The target is a DUF4157 domain-containing protein.

Target sequence: MTIPILSDDLISHVSGLVAAYITTQRNRYIHVALPLSINQRTAMAGFFSSQLLDETRLLVLNEERVDNPDFYPMLQRMGFDNLPDQATMAAVTFADCVVSHGYCTDELLFHELVHVEQYRQLGIPKFADLYLRGFLSGGGYFEIPLERNAYALGELYGRNHSRPFSVADEVGRWISEGRF

Starting minibinder sequence: MTDEEEFDDLVDEIVAIILDGDDDDDELRRLLKRLIRVFRRMRRRGTATKTIRFDFKFVLKYVKAERGIDID

Modelled complex:
């Protein structure tokens, strides 16, 4: 698996394109997304703040799929392969808007809410920059540090739904330790 | 060859020079000048699609970022 080496100036430019894509997709979906259900809020209350849960919106798509960024074809011409295909993901989070490609289980929802918390602490520009740099490290989707943080907390959640913990504290610690 | 085909071929050639690490900046400048001419022709003809416009702007930034070349 080959990932071309990019200069910092080009990485900064592409990071801006990623941030713009996130913003565009969020704005596209937020107006038709719904608040979390009472059952979802109850299930997640031990892990996320009431403010995060109240502000998060969820859209479940039936047949429509999330579009990839418009800049993917150019990156492919530059030698990138294995670009994350949004349409094949179970869900994609755009800041406070979770877009699911089918039934959203509590475990999937938990994973995506970790990303909502990451967005809240980092902001869209920093999230986009870290996500891109993680992808460029060449380990694949599951080795992107933001994704590994979300999967790690999801595993902790999955082991014991009855033992609450603060995702905000865990993400804050992850960030302060520079584990990205 | 259509304008679209010429544009895409020039983009591929420019990208290949940078990826291969060729230090032939004179060739890169010639290709950029040709790319600009093709792009302007496509704009005049109304055939510069949204994708073509994006690719053009991106290639200019790519070459500037990687090699310091800027064609005004």
């Amino acid at each position: 698996m080959t990932i071309p080496i990019l200069s910092d100036d080009l990485i900064s430019h592409v990071s801006g394109l990623v941030a713009a894509y996130i913003t565009t997709q969020r704005n596209r979906y937020i107006h038709v997304a719904l608040p979390l259900s009472i059952n979802q809020r109850t299930a997640m209350a031990g892990f996320f703040s009431s403010q995060l849960l109240d502000e998060t919106r969820l859209l479940v798509l039936n047949e429509e799929r999330v579009d990839n960024p418009d800049f993917y074809p150019m990156l492919q011409r530059m030698g990138f392969d294995n670009l994350p295909d949004q349409a094949t993901m179970a869900a994609v989070t755009f800041a406070d808007c979770v877009v699911s490609h089918g039934y959203c289980t509590d475990e999937l929802l938990f994973h995506e809410l970790v990303h909502v918390e990451q967005y809240r602490q980092l902001g869209i520009p920093k999230f986009a920059d870290l996500y891109l740099r993680g992808f460029l490290s060449g380990g694949g989707y599951f080795e992107i540090p933001l994704e590994r943080n979300a999967y790690a907390l999801g595993e902790l959640y999955g082991r014991n739904h009855s033992r609450p913990f603060s995702v905000a504290d865990e993400v804050g610690r992850w960030i302060s330790e520079g584990r990205f | 060859m259509t304008d679209e085909e010429e544009f895409d071929d020039l983009v591929d050639e420019i990208v290949a020079i940078i990826l291969d690490g060729d230090d032939d900046d004179d060739e890169l400048r010639r290709l950029l000048k040709r790319l600009i001419r093709v792009f302007r022709r496509m704009r005049r003809r109304g055939t510069a699609t949204k994708t073509i416009r994006f690719d053009f702007k991106f290639v200019l930034k790519y070459v500037k970022a990687e090699r310091g070349i800027d064609i005004d």

Every structure and binding outcome described here was predicted by computation rather than measured.

## Round 1: Thr51Gln

Thr51, in the binder's third helix, had no lasting contact with the target and was changed to glutamine. Assessed against the target, the variant showed a predicted gain in affinity and became the incumbent, the best design so far.

Gln51 hydrogen-bonded to the backbone of target Asp70, probably because its longer side chain could reach where threonine could not. Binder Phe54 also settled against Asp70, while binder Asp55 lost its salt bridge to target Arg77.

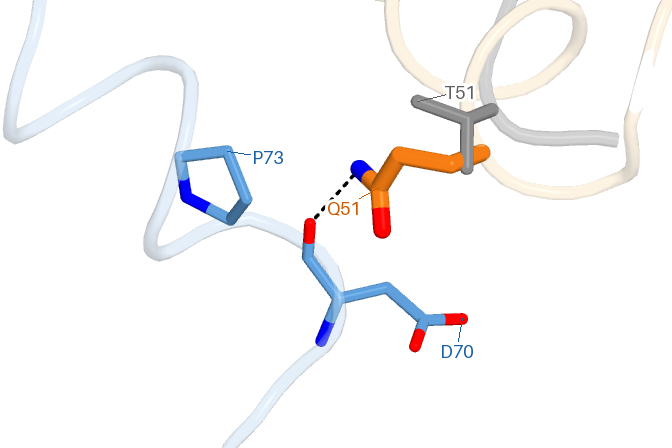
Thr51Gln, with the old side chain in gray, the new one in orange and target Asp70 and Pro73 in blue. Only one of the repeated predictions is pictured each time, with dashes for its possible hydrogen bonds; the discussion ignores those that don't recur across predictions.

## Round 2: Phe54Trp

Binder Phe54, a turn further along, lay against target Leu17, Asp70 and Phe71 before being enlarged to tryptophan. Predicted binding under Phe54Trp was severely impaired, and the incumbent stayed.

Trp54 kept target Leu17 and Phe71 but traded Asp70 for Met74, and binder Asp55 regained its salt bridge. The larger ring may have been too bulky for the helix to sit as before.

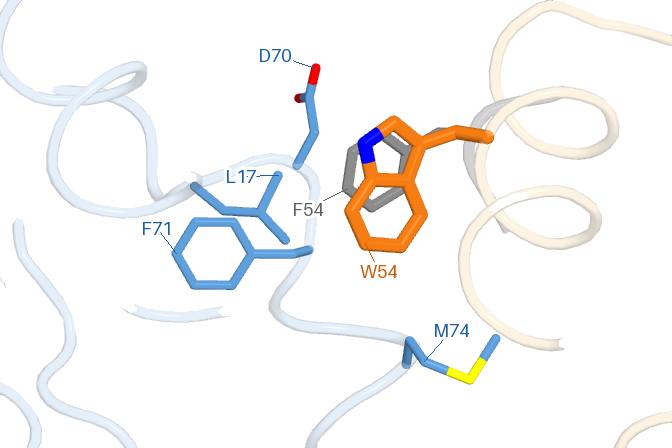
Phe54Trp beside target Leu17, Asp70, Phe71 and Met74.

## Round 3: Gln51Arg

Arginine replaced binder Gln51, the hydrogen-bond partner of the target's Asp70 backbone. In this binder, Gln51Arg reduced predicted binding and was dropped.

The hydrogen bond disappeared, and Arg51 sat close to target Arg77. Exchanging a favorable polar contact for repulsion between positive charges likely explained the decline.

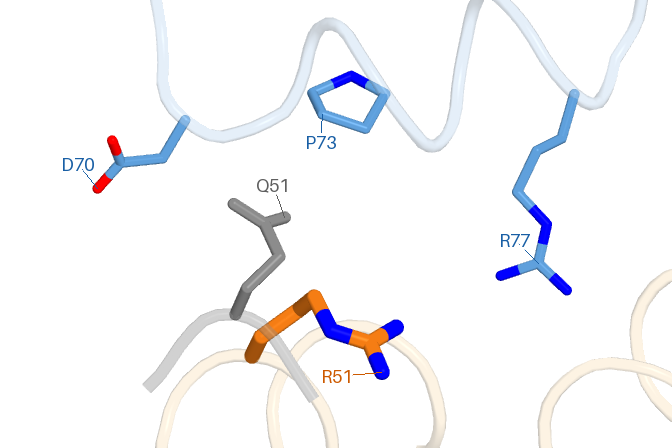
Gln51Arg with target Asp70, Pro73 and Arg77.

## Round 4: Tyr62Ile

Tyr62, in the binder's third helix, rested on target Leu10 and Met78 and was changed to isoleucine. Set side by side, variant and incumbent were predicted to bind about equally, so tyrosine stayed.

Ile62 kept both partners and added target Met74, although binder Phe58 lost touch with target Met78. A nonpolar side chain seemed sufficient here, without tyrosine's ring or hydroxyl.

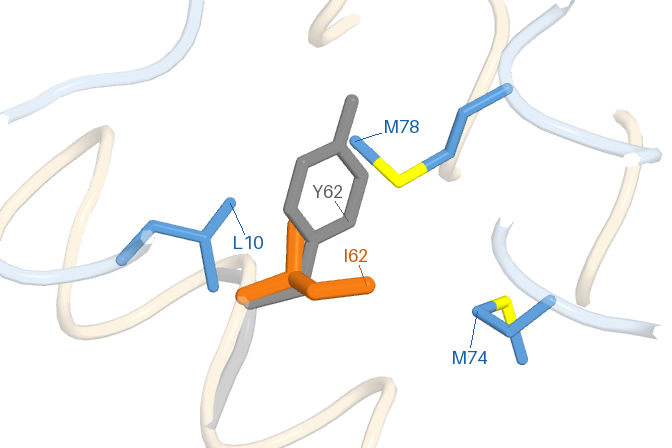
Tyr62Ile among target Leu10, Met74 and Met78.

## Round 5: Phe54Thr

Binder Phe54, still against target Leu17, Asp70 and Phe71, was next changed to the small, polar threonine. Predicted affinity for Phe54Thr came out improved, and the new incumbent carried both Gln51 and Thr54.

Thr54 touched only target Asp70, while binder Phe58 now reached target Leu75. Together with the tryptophan result, this suggested that less bulk at position 54 let the neighboring ring fit better.

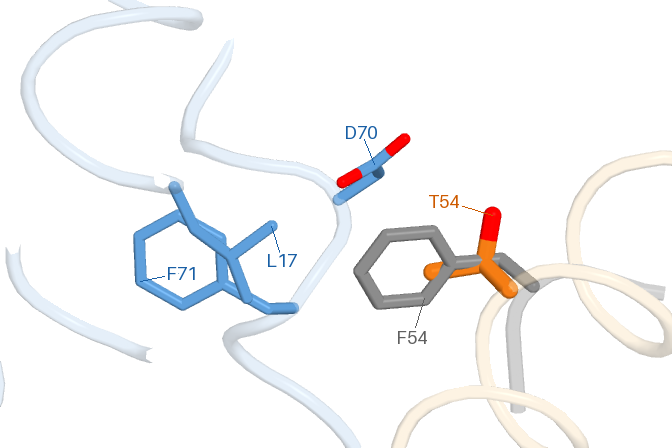
Phe54Thr beside target Leu17, Asp70 and Phe71.

## Round 6: Gln51Arg with Thr54

Gln51Arg was tried on the new incumbent, where binder Gln51 still bonded to the backbone of target Asp70. The variant showed a large loss in computed affinity and was discarded.

It could not be placed reliably on the target, leaving no contacts to interpret. The lost hydrogen bond and repulsion from target Arg77 remained plausible causes.

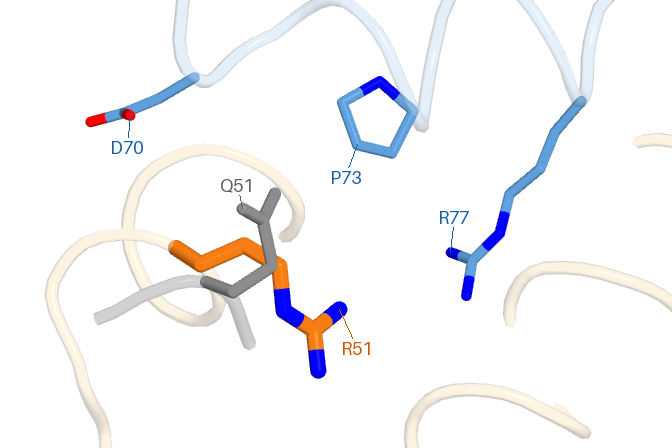
Gln51Arg near target Asp70, Pro73 and Arg77.

## Round 7: Val15Phe

Val15, in the binder's first helix, leaned on target Met78 and was changed to phenylalanine. Modelled binding under Val15Phe was badly impaired, so valine remained.

Phe15 touched target Arg77 as well as Met78, but binder Thr54, Phe58 and Val59 lost their contacts with target Asp70, Phe71 and Met74, respectively. The ring may have acted as a wedge, gaining a local contact at the third helix's expense.

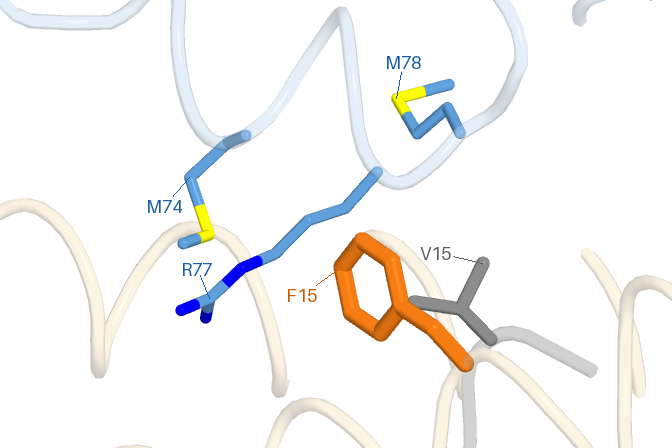
Val15Phe with target Met74, Arg77 and Met78.

## Round 8: Val15Ala, Val59Ala and Ala65Arg

Binder Val15 and Val59, which touched target Met78 and Met74 respectively, both became alanine, while binder Ala65, against target Asp9 and Leu10, became arginine. Together, these changes sharply reduced predicted binding, and none was kept.

No dependable bound arrangement emerged. Trimming the valines may have removed useful hydrophobic surface, or arginine may have fitted poorly, but the effects could not be separated.

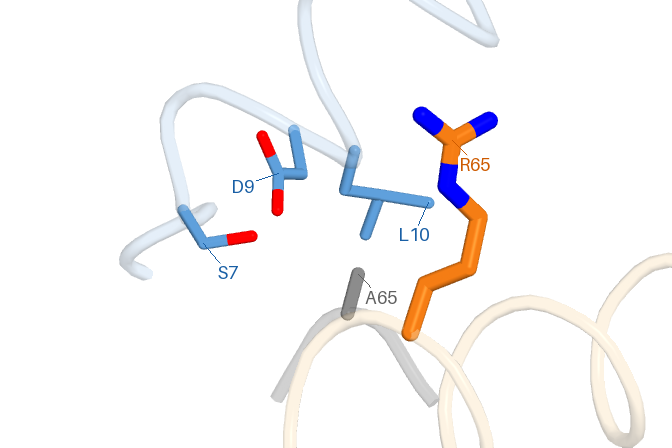
Ala65Arg near target Ser7, Asp9 and Leu10, with the variant overlaid on the earlier design's pose.

## Round 9: Tyr62Lys

Lysine took the place of binder Tyr62, which lay on target Leu10 and Met78. Compared with the incumbent, this variant was expected to bind far more weakly and was set aside.

Its position on the target was uncertain. Since isoleucine had been tolerated, the likely problem was the cost of holding a charge against nonpolar side chains.

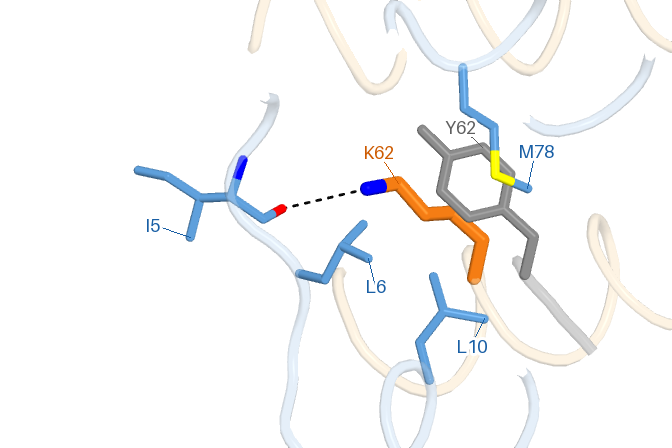
Tyr62Lys with target Ile5, Leu6, Leu10 and Met78.

## Round 10: Glu66Met

Glu66, late in the binder's third helix, hydrogen-bonded to the side chain and backbone of target Ser7 and was changed to methionine. Predicted affinity for Glu66Met was heavily compromised, and the incumbent held.

Met66 only grazed target Ile5, while binder Val15 lost target Met78 and binder Ala65 lost target Asp9. Methionine had the length but not the carboxylate oxygens that probably anchored this end of the helix.

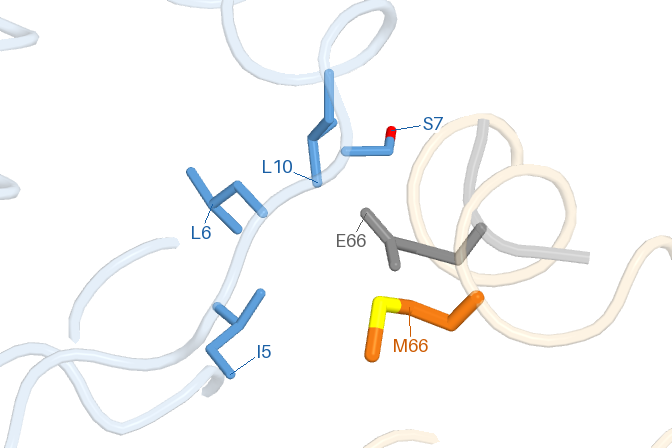
Glu66Met beside target Ile5, Leu6, Ser7 and Leu10.

## Round 11: Val15Lys, Phe58Met and Glu66Asp

Binder Val15, on target Met78, became lysine, and binder Glu66, bonded to target Ser7, became aspartate. Methionine also replaced binder Phe58, which nestled among target Val14, Leu17, Phe71, Met74, Leu75 and Met78. The variant registered a steep loss in predicted affinity and went no further.

The modelling gave no trustworthy placement. A charge beside Met78, a missing ring or a shorter reach toward Ser7 could each have contributed.

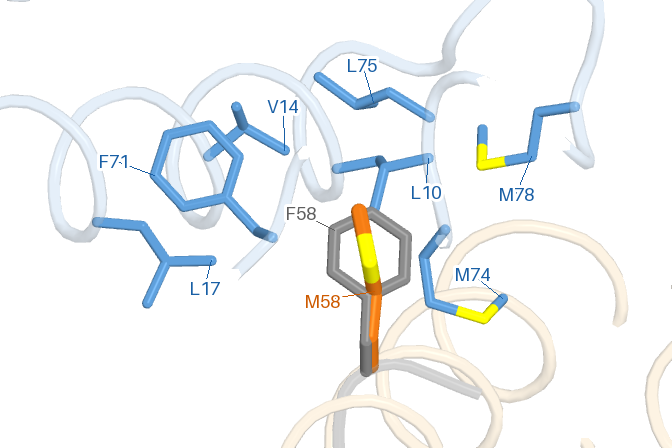
Phe58Met, overlaid on the earlier design's pose, among target Leu10, Val14, Leu17, Phe71, Met74, Leu75 and Met78.

## Round 12: Glu66Thr

Binder Glu66, the partner of target Ser7, was changed to threonine. Computed binding under Glu66Thr was greatly impaired, so glutamate stayed.

Thr66 found no stable partner. Binder Ala65 came away from target Asp9 and Leu10, and binder Val15 from target Met78. Although able to hydrogen-bond, threonine was presumably too short to reach Ser7.

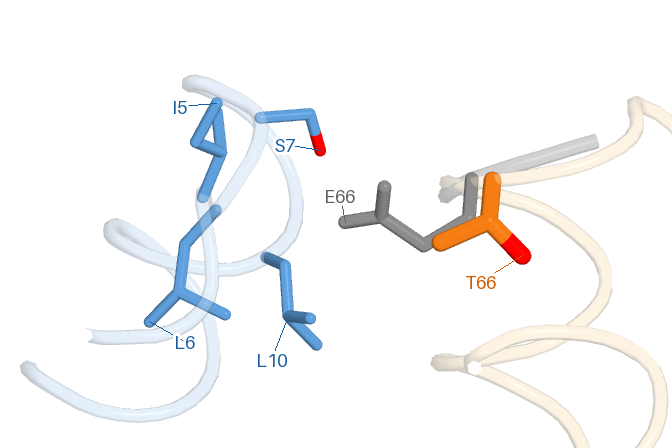
Glu66Thr with target Ile5, Leu6, Ser7 and Leu10.

## Round 13: Asp12Thr

Asp12, in the binder's first helix, formed a salt bridge with target Arg77 and was changed to threonine. In this binder, Asp12Thr cut predicted binding drastically and was not retained.

No reliable complex was predicted. A neutral side chain could not replace the salt bridge, which may have been important for positioning the first helix.

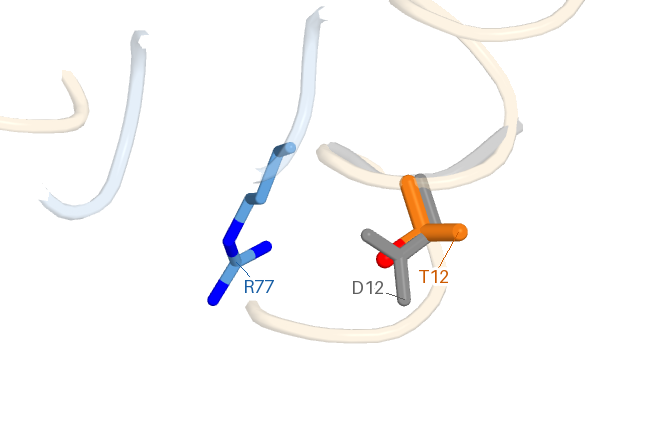
Asp12Thr and target Arg77, with the variant superimposed on the earlier design's pose.

## Round 14: Phe58Ile

Binder Phe58, seated in the target's hydrophobic patch around Leu17 and Met74, was changed to isoleucine. Against the incumbent, the variant was predicted to bind much more weakly, and phenylalanine stayed.

Ile58 kept target Leu17, Met74 and Met78 but missed Val14, Phe71 and Leu75. Contacts shifted elsewhere too, with binder Lys57 meeting target His13 and binder Thr54 leaving target Asp70. The smaller, branched side chain apparently could not fill the space as the ring had.

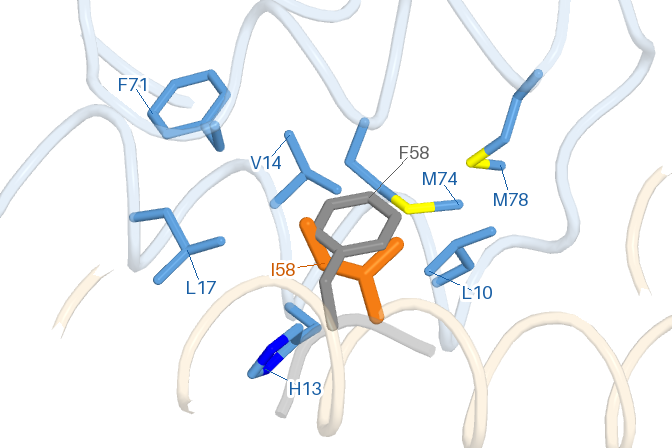
Phe58Ile among target Leu10, His13, Val14, Leu17, Phe71, Met74 and Met78.

## Round 15: Ala65Ile

Binder Ala65, touching target Asp9 and Leu10, was enlarged to isoleucine. Predicted affinity for Ala65Ile was improved, and the change joined the incumbent.

Ile65 kept both contacts and added target His13. The extra packing seemingly outweighed the losses: binder Phe58 no longer touched target Leu75, and binder Glu66 gave up its bond to the backbone of target Ser7 while keeping the side-chain bond.

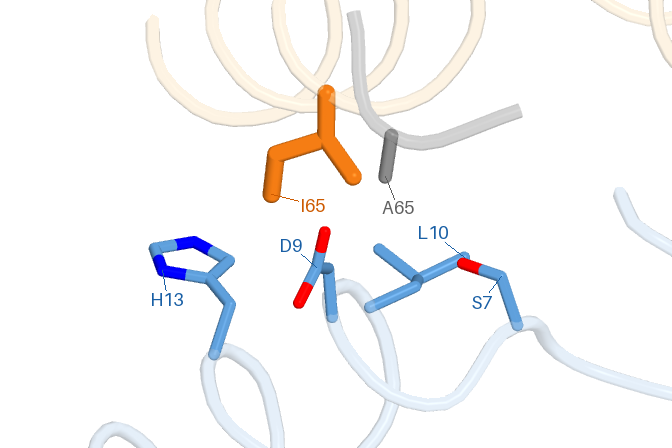
Ala65Ile beside target Ser7, Asp9, Leu10 and His13.

## Round 16: Leu19Met, Lys61Glu and Tyr62Leu

Binder Leu19, on target Met78, became methionine; binder Lys61, on target His13, became glutamate; and binder Tyr62, on target Leu10 and Met78, became leucine. The combination brought a gain in predicted affinity and became the incumbent.

Met19 and Glu61 kept their predecessors' partners, while Leu62 retained only target Leu10. These contacts did not explain the gain, and no single change could be credited.

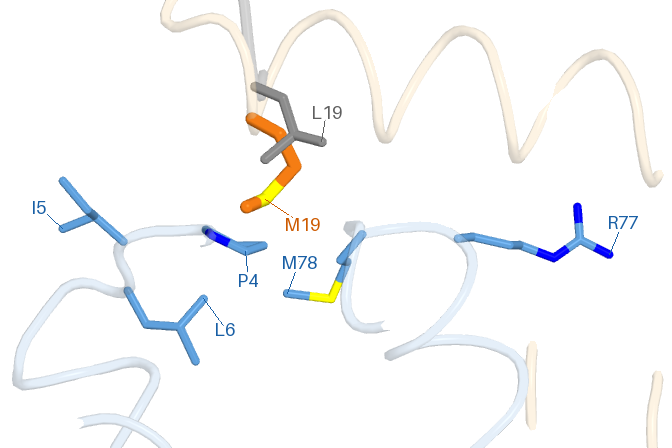
Leu19Met with target Pro4, Ile5, Leu6, Arg77 and Met78.

## Round 17: Asp8Ile

Asp8, in the binder's first helix, held target Arg77 through a salt bridge and a hydrogen bond from its own backbone, and was changed to isoleucine. Predicted binding under Asp8Ile was essentially preserved, and the incumbent stayed.

Ile8 merely brushed target Arg77, and binder Val11 lost contact with that residue. Asp8 thus appeared dispensable, perhaps because binder Asp12 still paired with the arginine.

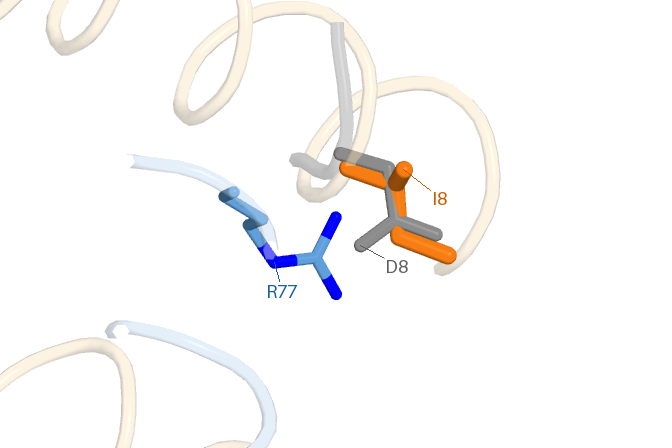
Asp8Ile next to target Arg77.

## The final design

The best design came from round 16 and was predicted to bind far better than the starting binder. It carried Leu19Met, Thr51Gln, Phe54Thr, Lys61Glu, Tyr62Leu and Ala65Ile.

Final sequence: MTDEEEFDDLVDEIVAIIMDGDDDDDELRRLLKRLIRVFRRMRRRGTATKQIRTDFKFVLELVKIERGIDID

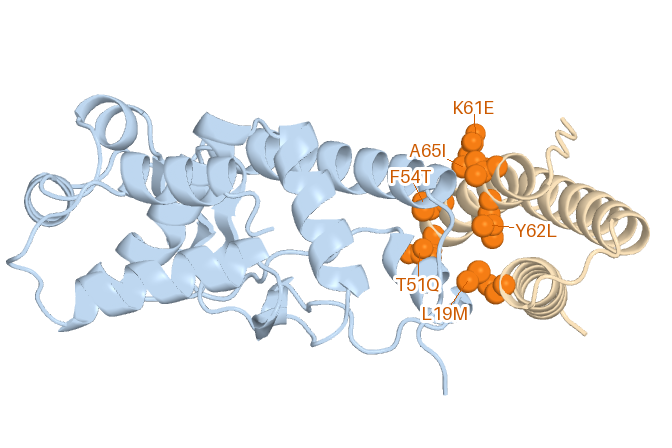
The final complex, with the target in pale blue, the binder in pale orange and side chains that differ from the start as orange spheres.

## What this target wants

The predictions favored a hydrophobic center built on binder Phe58, set against target Leu17, Phe71, Met74 and Met78. Around it, they favored a compact valine at binder position 15 on target Met78, an uncharged, largely nonpolar residue at 62 on target Leu10, and isoleucine at 65 reaching target His13. Small threonine suited position 54 better than an aromatic ring.

At the edges, they favored polar partners with suitable reach and charge: binder Asp12 for target Arg77, Gln51 for the target's Asp70 backbone, and Glu66 for target Ser7. They argued against positive charge at binder positions 51 and 62, large rings at 15 and 54, a smaller side chain at 58, and removing the carboxylate at 12 or 66.